The target was an XRE family transcriptional regulator from Massilia.

Target sequence: MSTTTTDRKFVTIDVNNPAYNVGELLDTVMAKLAVKNDAALSRELGVSPTIVSNIRNVKVALSAAMMIRIHDVADMSITTIRSFLIAPPK

Starting nanobody, numbered sequentially along the chain: QWQLVESGGGLVQAGGSLRLSCTASGFILSASLVGWYRQTAGNEREWVAFITRGGIIDYADSVKGRFTISRDNAKNTVYLQMNSLKPEDTAVYYCAAFSPGGRSDSWGQGTPVTVSS

The two are predicted to dock like this:
């Protein structure tokens, strides 16, 4: 669940936040889709393996477009996806 | 020896409840992504629920609101509380633990659940 931290502002994704755990997100998607590696995951998501590798290694931030793609392909709610990437509400 | 053992299955009337357990020996289960799956004869295994190392939980739509996954780290055990059971929940239930990056997985032998009408 994405909620405010101190104000009513939207919480933005910060890849440097300790709560940013895109690796666990990708591992969870892989388990849910029953795929065994990032190459297979990239095929399920319809993206190149390089894109998945760059996301996993935090060379690029997970984009909104990729969140929507994960939502559609893995049937994972946006709230759940964001919970891997932002600190839980206080 | 590293093992996962499921338990808690059995025969139950529709509308009833069961609690499945998945206990690890030889490794720390809380350091793993843990999923519950189920399989009926002649079909592929179907994902049911997961709990991540960080405690993030999700469920298949077919079980949301009826099943609850939880973890007891002191017992090295993950539970699946199954309420409001239906005949279509009849299956062999498996737990699985996955290493980071998905490169290895451990599976139990399964615990059968039968829901009679």
């Amino acid at each position: 669940m994405s909620t405010t931290t101190t104000d009513r502002k939207f919480v933005t994704i910060d890849v440097n936040n300790p709560a940013y755990n895109v690796g666990e997100l990708l591992d969870t998607v892989m388990a849910k889709l029953a795929v065994k590696n990032d190459a297979a995951l990239s095929r399920e998501l319809g993206v190149s393996p390089t894109i998945v590798s760059n996301i996993r290694n935090v060379k690029v931030a997970l984009s909104a477009a990729m969140m929507i793609r994960i939502h559609d392909v893995a049937d994972m709610s946006i709230t759940t996806i964001r919970s891997f990437l932002i600190a839980p509400p206080k | 020896q590293w093992q996962l053992v499921e338990s808690g299955g059995g025969l139950v009337q529709a509308g009833g409840s069961l609690r499945l357990s998945c206990t690890a020996s030889g490794f720390i289960l809380s350091a793993s992504l843990v999923g519950w799956y189920r399989q009926t004869a002649g079909n592929e295994r179907e994902w049911v629920a997961f709990i991540t190392r960080g405690g993030i939980i999700d469920y298949a739509d077919s079980v949301k609101g009826r099943f609850t996954i939880s973890r007891d780290n002191a017992k090295n055990t993950v539970y699946l509380q199954m309420n409001s059971l239906k005949p279509e929940d009849t299956a062999v239930y498996y737990c699985a633990a996955f290493s980071p990056g998905g490169r290895s997985d451990s599976w139990g032998q399964g615990t059968p659940v039968t829901v009679s009408s």

All structures and binding changes described here were computed predictions, not laboratory measurements.

The binder was first changed by G54Y, at a CDR2 glycine whose backbone hydrogen-bonded to target Glu24. What followed for predicted binding was impairment, and the starting design was retained. The variant could not be placed on the target with confidence, but a bulky ring may have hindered the loop's close approach to the glutamate.

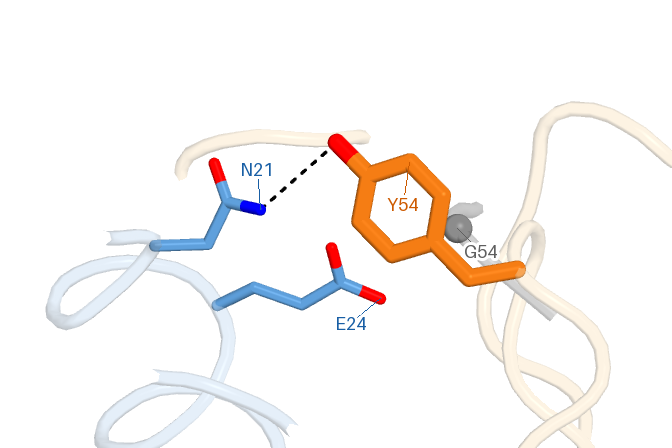
G54Y, with the old side chain in gray, the new one in orange, and target Asn21 and Glu24 in blue. Dashes in these pictures mark polar contacts in a single prediction; the text counts only contacts that most of the models share.

F50L+F98H replaced two binder rings: Phe50 in CDR2, which lay against target Thr28 and Met76, and Phe98 in CDR3, which met target Ala31. The design was predicted to come out ahead of the start, and both substitutions were carried forward. Leu50 contacted target Thr28 and Lys32, His98 stayed by Ala31, and binder Leu33 gained contact with target Asp27. Leucine may have fitted the helical surface better, although neither substitution was assessed alone.

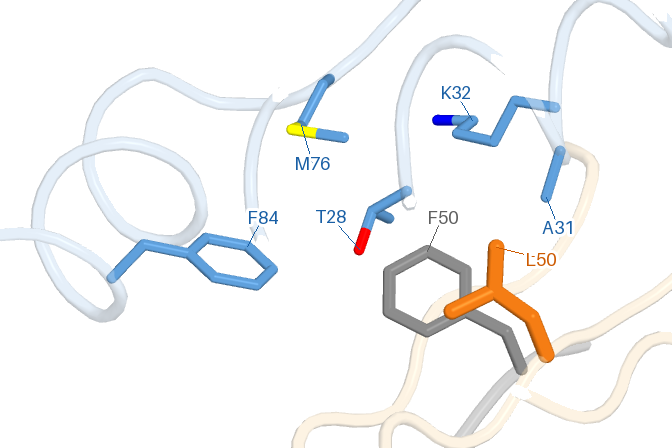
F50L among target Thr28, Ala31, Lys32, Met76 and Phe84.

I56T+D58Y altered binder Ile56, which rested on target Ser83 and Phe84, and binder Asp58, which formed a salt bridge with target Lys32. Predicted binding deteriorated sharply versus the best design so far. No reliable complex emerged. The pair removed both hydrophobic surface and a complementary charge from CDR2, and either loss could have been responsible.

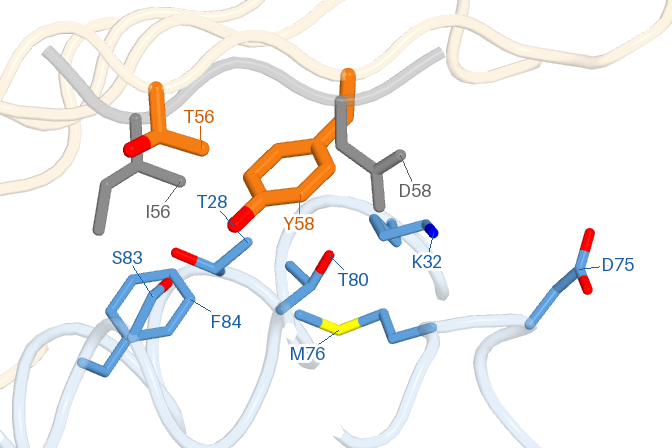
I56T+D58Y, with target residues including Lys32, Ser83 and Phe84.

The single substitution I56F put a ring in place of the same isoleucine beside target Ser83 and Phe84. The computed effect on binding was enhancement, and Phe56 was kept. It spanned target Thr28, Thr80 and Phe84, suggesting that a broad nonpolar face covered this patch more fully. Nearby, binder Thr52 left Phe84 and gained a hydrogen bond to target Glu24, while the backbone of binder Arg53 lost its own bond to that glutamate.

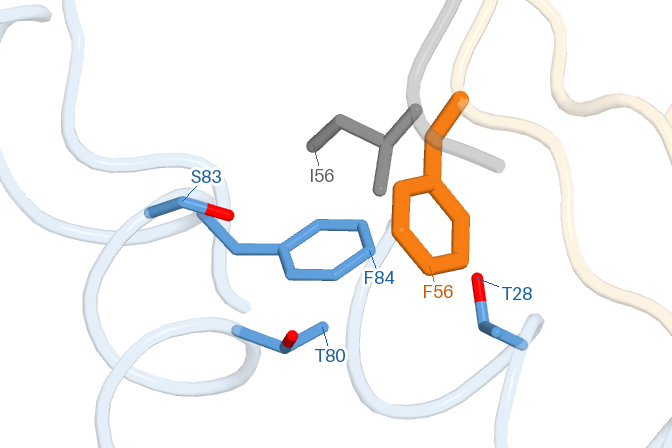
I56F beside target Thr28, Thr80, Ser83 and Phe84.

L50Y exchanged the binder leucine lying against target Thr28 and Lys32. If tested, this design would be expected to fall far behind the best design so far. Its position on the target was uncertain. The site had accommodated both phenylalanine and leucine, so tyrosine's extra length or its hydroxyl group was a plausible obstacle.

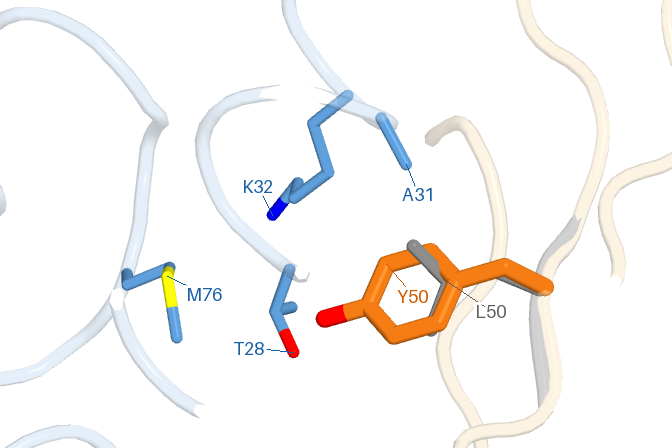
L50Y laid onto the earlier design's pose, with target Thr28, Ala31, Lys32 and Met76.

T52N replaced a CDR2 threonine that both touched and hydrogen-bonded to target Glu24. Modelled binding held about steady, and Thr52 stayed. Asn52 bonded to target Thr28 as well as Glu24, and the backbone bond to Glu24 passed from binder Gly54 to Arg53. The polar network seemed to have rearranged without a net gain.

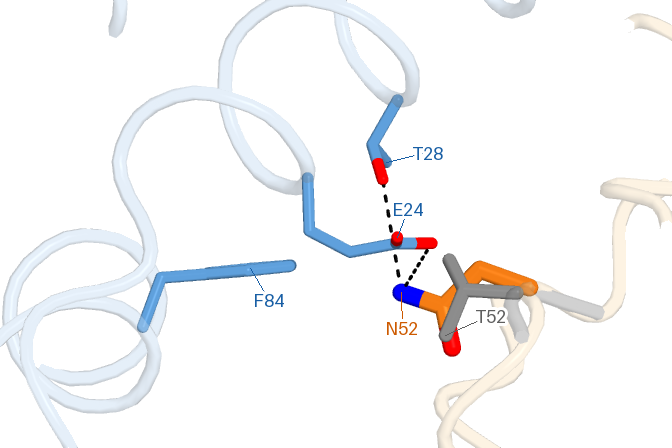
T52N near target Glu24, Thr28 and Phe84.

The binder was next changed by H98M, at a CDR3 histidine that by then only grazed target Ala31. No net effect on binding was predicted, and histidine was retained. Met98 reached target Asp27, Met30 and Ala31, but the wider contact brought no evident benefit, perhaps because ordering a flexible side chain carried its own cost.

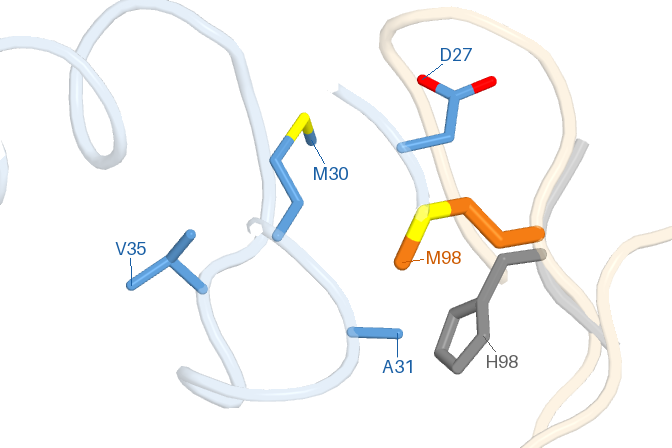
H98M near target Asp27, Met30, Ala31 and Val35.

G101T added a branched side chain to a CDR3 position whose backbone hydrogen-bonded to target Asp27. The prediction put this design behind the best design so far. Thr101 made no lasting contact with the target. Glycine can adopt backbone angles that are unfavorable for threonine, and the bond may have depended on that freedom.

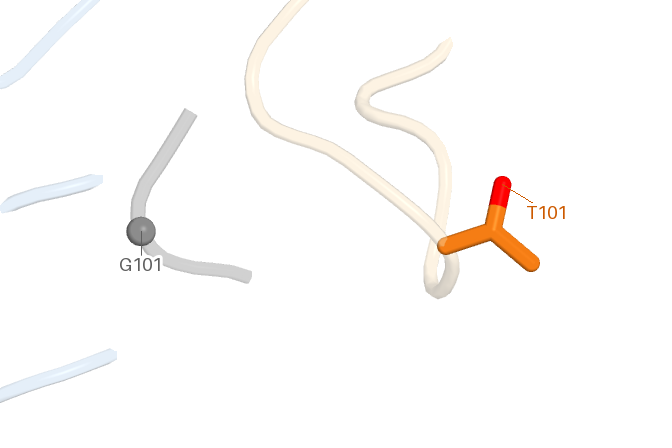
G101T, with the old binder laid onto the new pose and no target residue close enough to draw.

F56R introduced a charge where the binder's ring covered target Thr28, Thr80 and Phe84. Computed binding deteriorated versus the best design so far. Arg56 formed a salt bridge with target Glu24, hydrogen-bonded to the backbone and side chain of target Ser83, and still touched Phe84. These polar interactions, which compete with water, apparently did not repay the lost packing against the two threonines.

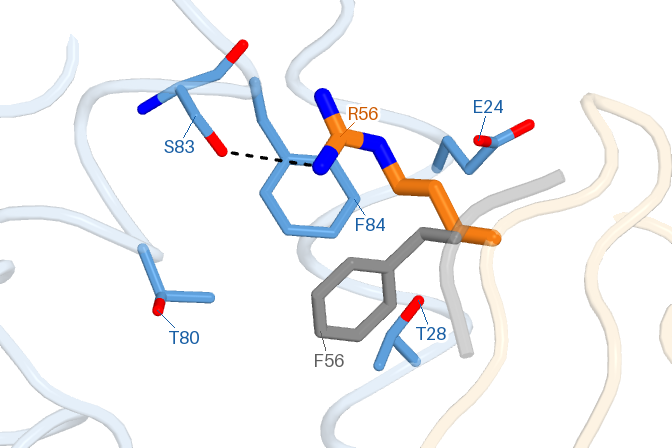
F56R among target Glu24, Thr28, Thr80, Ser83 and Phe84.

In CDR1, L33Y changed a leucine that contacted target Asp27, Thr28 and Ala31. What followed was a predicted impairment of binding. Tyr33 lay against target Glu24 and Asp27 and hydrogen-bonded to both. However, binder Thr52 shifted from Glu24 to Thr28, and binder Leu50 traded target Lys32 for Ala31. The tyrosine probably gained its bonds at the expense of its neighbors.

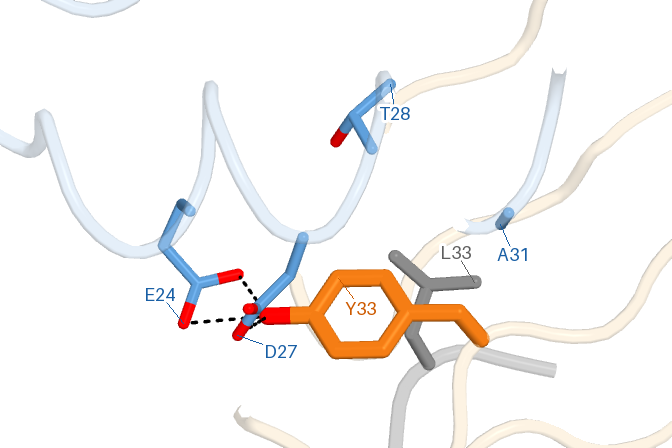
L33Y beside target Glu24, Asp27, Thr28 and Ala31.

L50E+F56L altered both binder residues that shared target Thr28 from CDR2, Leu50 also touching target Lys32 and Phe56 also touching target Thr80 and Phe84. The design was predicted to trail far behind the best design so far, and its bound arrangement was unresolved. Burying a carboxylate may have been costly even near a lysine, and leucine offered less surface than the ring, but the two effects could not be separated.

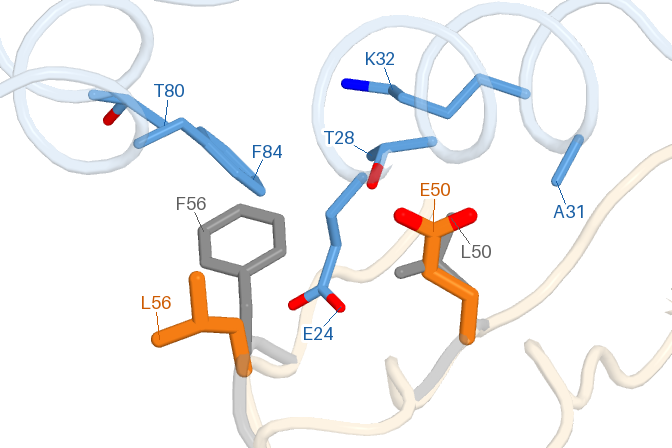
L50E+F56L laid onto the earlier design's pose, with target residues including Thr28, Lys32, Thr80 and Phe84.

G102Y placed a ring on a CDR3 glycine that merely brushed target Asp27, Met30 and Lys36. Predicted binding improved, and this became the best design so far. Tyr102 packed against all three residues and hydrogen-bonded to the target backbone at Asp27 and Ala31. It appeared to occupy a surface that glycine had left largely uncovered.

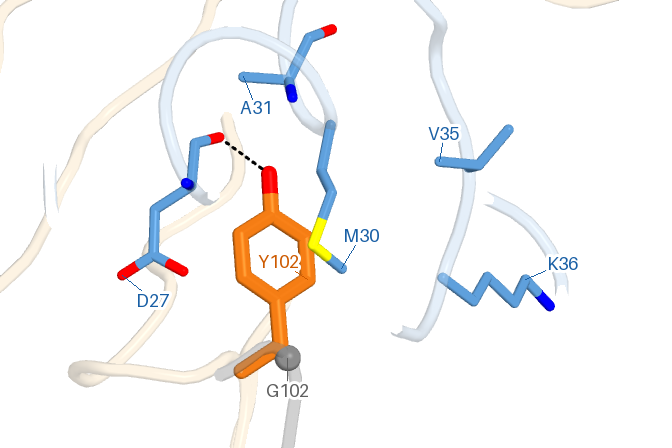
G102Y among target Asp27, Met30, Ala31, Val35 and Lys36.

The binder was then changed by Y102I, removing the tyrosine that engaged target Asp27, Met30, Ala31 and Lys36. The modelled consequence was a large impairment of binding. Ile102 found no stable contact, and binder Gly101 lost its backbone bond to Asp27, although binder Trp107 picked up Lys36. A shorter, branched side chain seemed unable to hold this part of CDR3 against the helix.

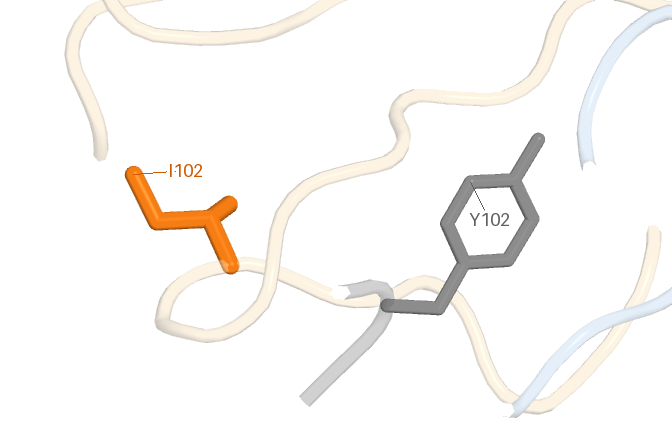
Y102I, with the old binder laid onto the new pose and no target residue within drawing range.

L33Y+D58Q replaced binder Leu33, then in contact with target Asp27 and Ala31, and neutralized binder Asp58, the salt-bridge partner of target Lys32. In a test, the design would be expected to come out far behind the best design so far. No dependable pose was obtained. L33Y alone had done less harm in an earlier background, which hinted, without proving, that losing the charge added to the damage.

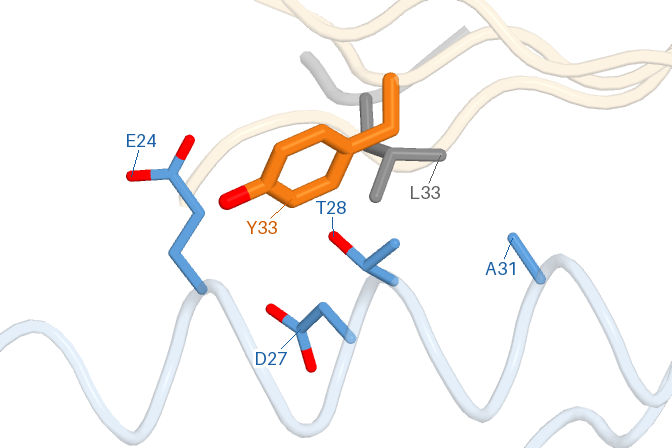
L33Y with target Glu24, Asp27, Thr28 and Ala31.

F56I restored the binder's original isoleucine in place of the ring across target Thr28, Thr80 and Phe84. Predicted binding weakened, and Phe56 remained. Ile56 touched only Phe84, which binder Thr52 also regained. The reversal agreed with the earlier forward substitution and supported the inference that the ring's reach mattered.

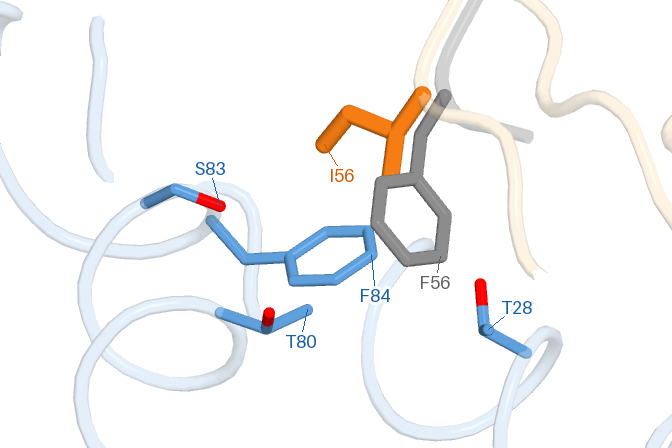
F56I beside target Thr28, Thr80, Ser83 and Phe84.

G54S+Y102F changed binder Gly54, bonded through its backbone to target Glu24, and binder Tyr102, which contacted target Asp27, Met30, Ala31 and Lys36. What followed for computed binding was enhancement, and both substitutions were kept. Ser54 preserved the backbone bond and added a side-chain bond to Glu24. Phe102 lay on Asp27, Met30 and Ala31 without the tyrosine's hydrogen bonds, suggesting that these were dispensable. The gain could not be assigned to either substitution alone.

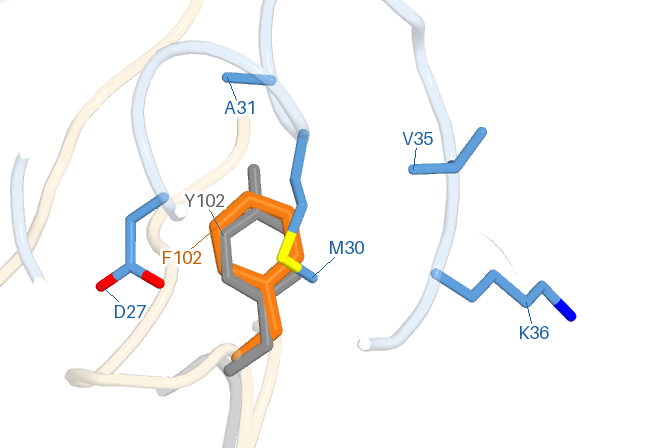
Y102F among target Asp27, Met30, Ala31, Val35 and Lys36.

S54Y enlarged the binder serine that held target Glu24 through both backbone and hydroxyl. This design was predicted to fall behind the best design so far. Tyr54 leaned on target Asn21 and Glu24 but made neither hydrogen bond. As when it replaced glycine, tyrosine seemed too large to let the loop bond to the carboxylate.

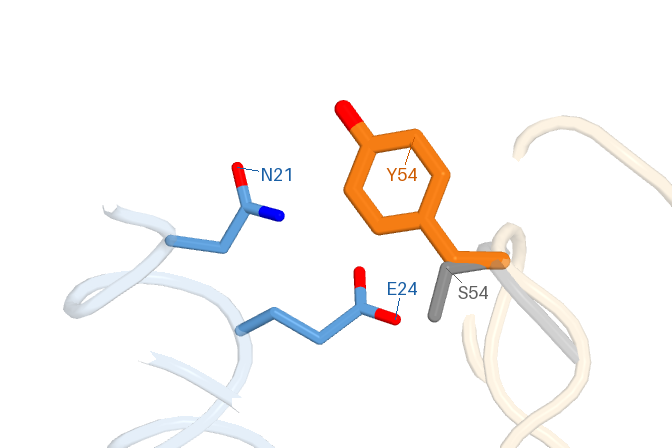
S54Y near target Asn21 and Glu24.

F102S removed the binder ring that covered target Asp27, Met30 and Ala31. Modelled binding deteriorated greatly versus the best design so far. Ser102 had no persistent partner, and binder Gly101 lost its bond to Asp27, while binder Leu33 regained target Thr28. The resemblance to the isoleucine variant suggested that an aromatic ring here also held the neighboring backbone in place.

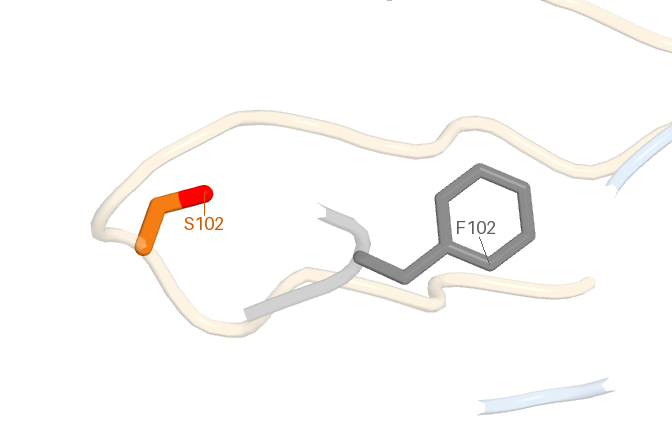
F102S, with the old binder laid onto the new pose and no target residue near enough to show.

The best design overall carried F50L+G54S+I56F+F98H+G102F. It was predicted to bind far better than the starting nanobody, and its interface was modelled with confidence.

Final sequence: QWQLVESGGGLVQAGGSLRLSCTASGFILSASLVGWYRQTAGNEREWVALITRSGFIDYADSVKGRFTISRDNAKNTVYLQMNSLKPEDTAVYYCAAHSPGFRSDSWGQGTPVTVSS

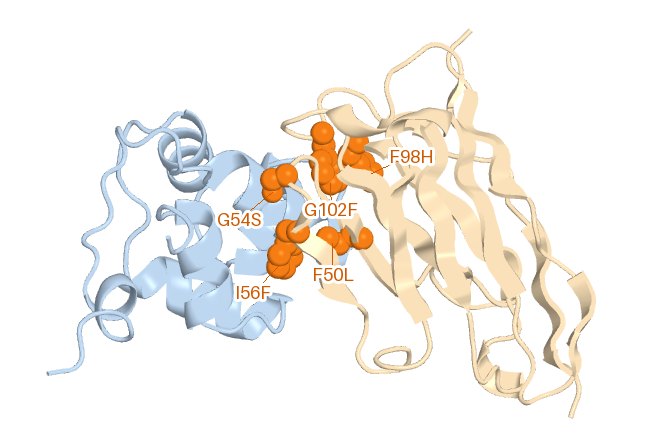
The whole final complex, with the target in pale blue, the binder in pale orange, and side chains that differ from the start as orange spheres.

Taken together, the predictions favored a binder that covered the target's helical surface with two aromatic side chains. At binder position 56, phenylalanine bridged target Thr28, Thr80 and Phe84 and outperformed isoleucine and arginine. At binder position 102, phenylalanine or tyrosine lay over target Asp27 and Met30, whereas isoleucine and serine lost contact. Leucine suited binder positions 33 and 50, and position 98 accepted histidine and methionine about equally.

Around this packing, the favored polar contacts came mostly from small residues: binder Thr52 (or asparagine) and Ser54 for target Glu24, the backbone of binder Gly101 for target Asp27, and binder Asp58 for target Lys32, although Asp58 was only ever replaced alongside another residue. Framework Tyr37 and Trp47 also met the target, and binder Asp61 remained near the like charge of target Asp75, but none of these was varied. The predictions disfavored tyrosine at binder positions 33, 50 and 54, threonine at 101, and new polar bonds obtained by giving up established packing.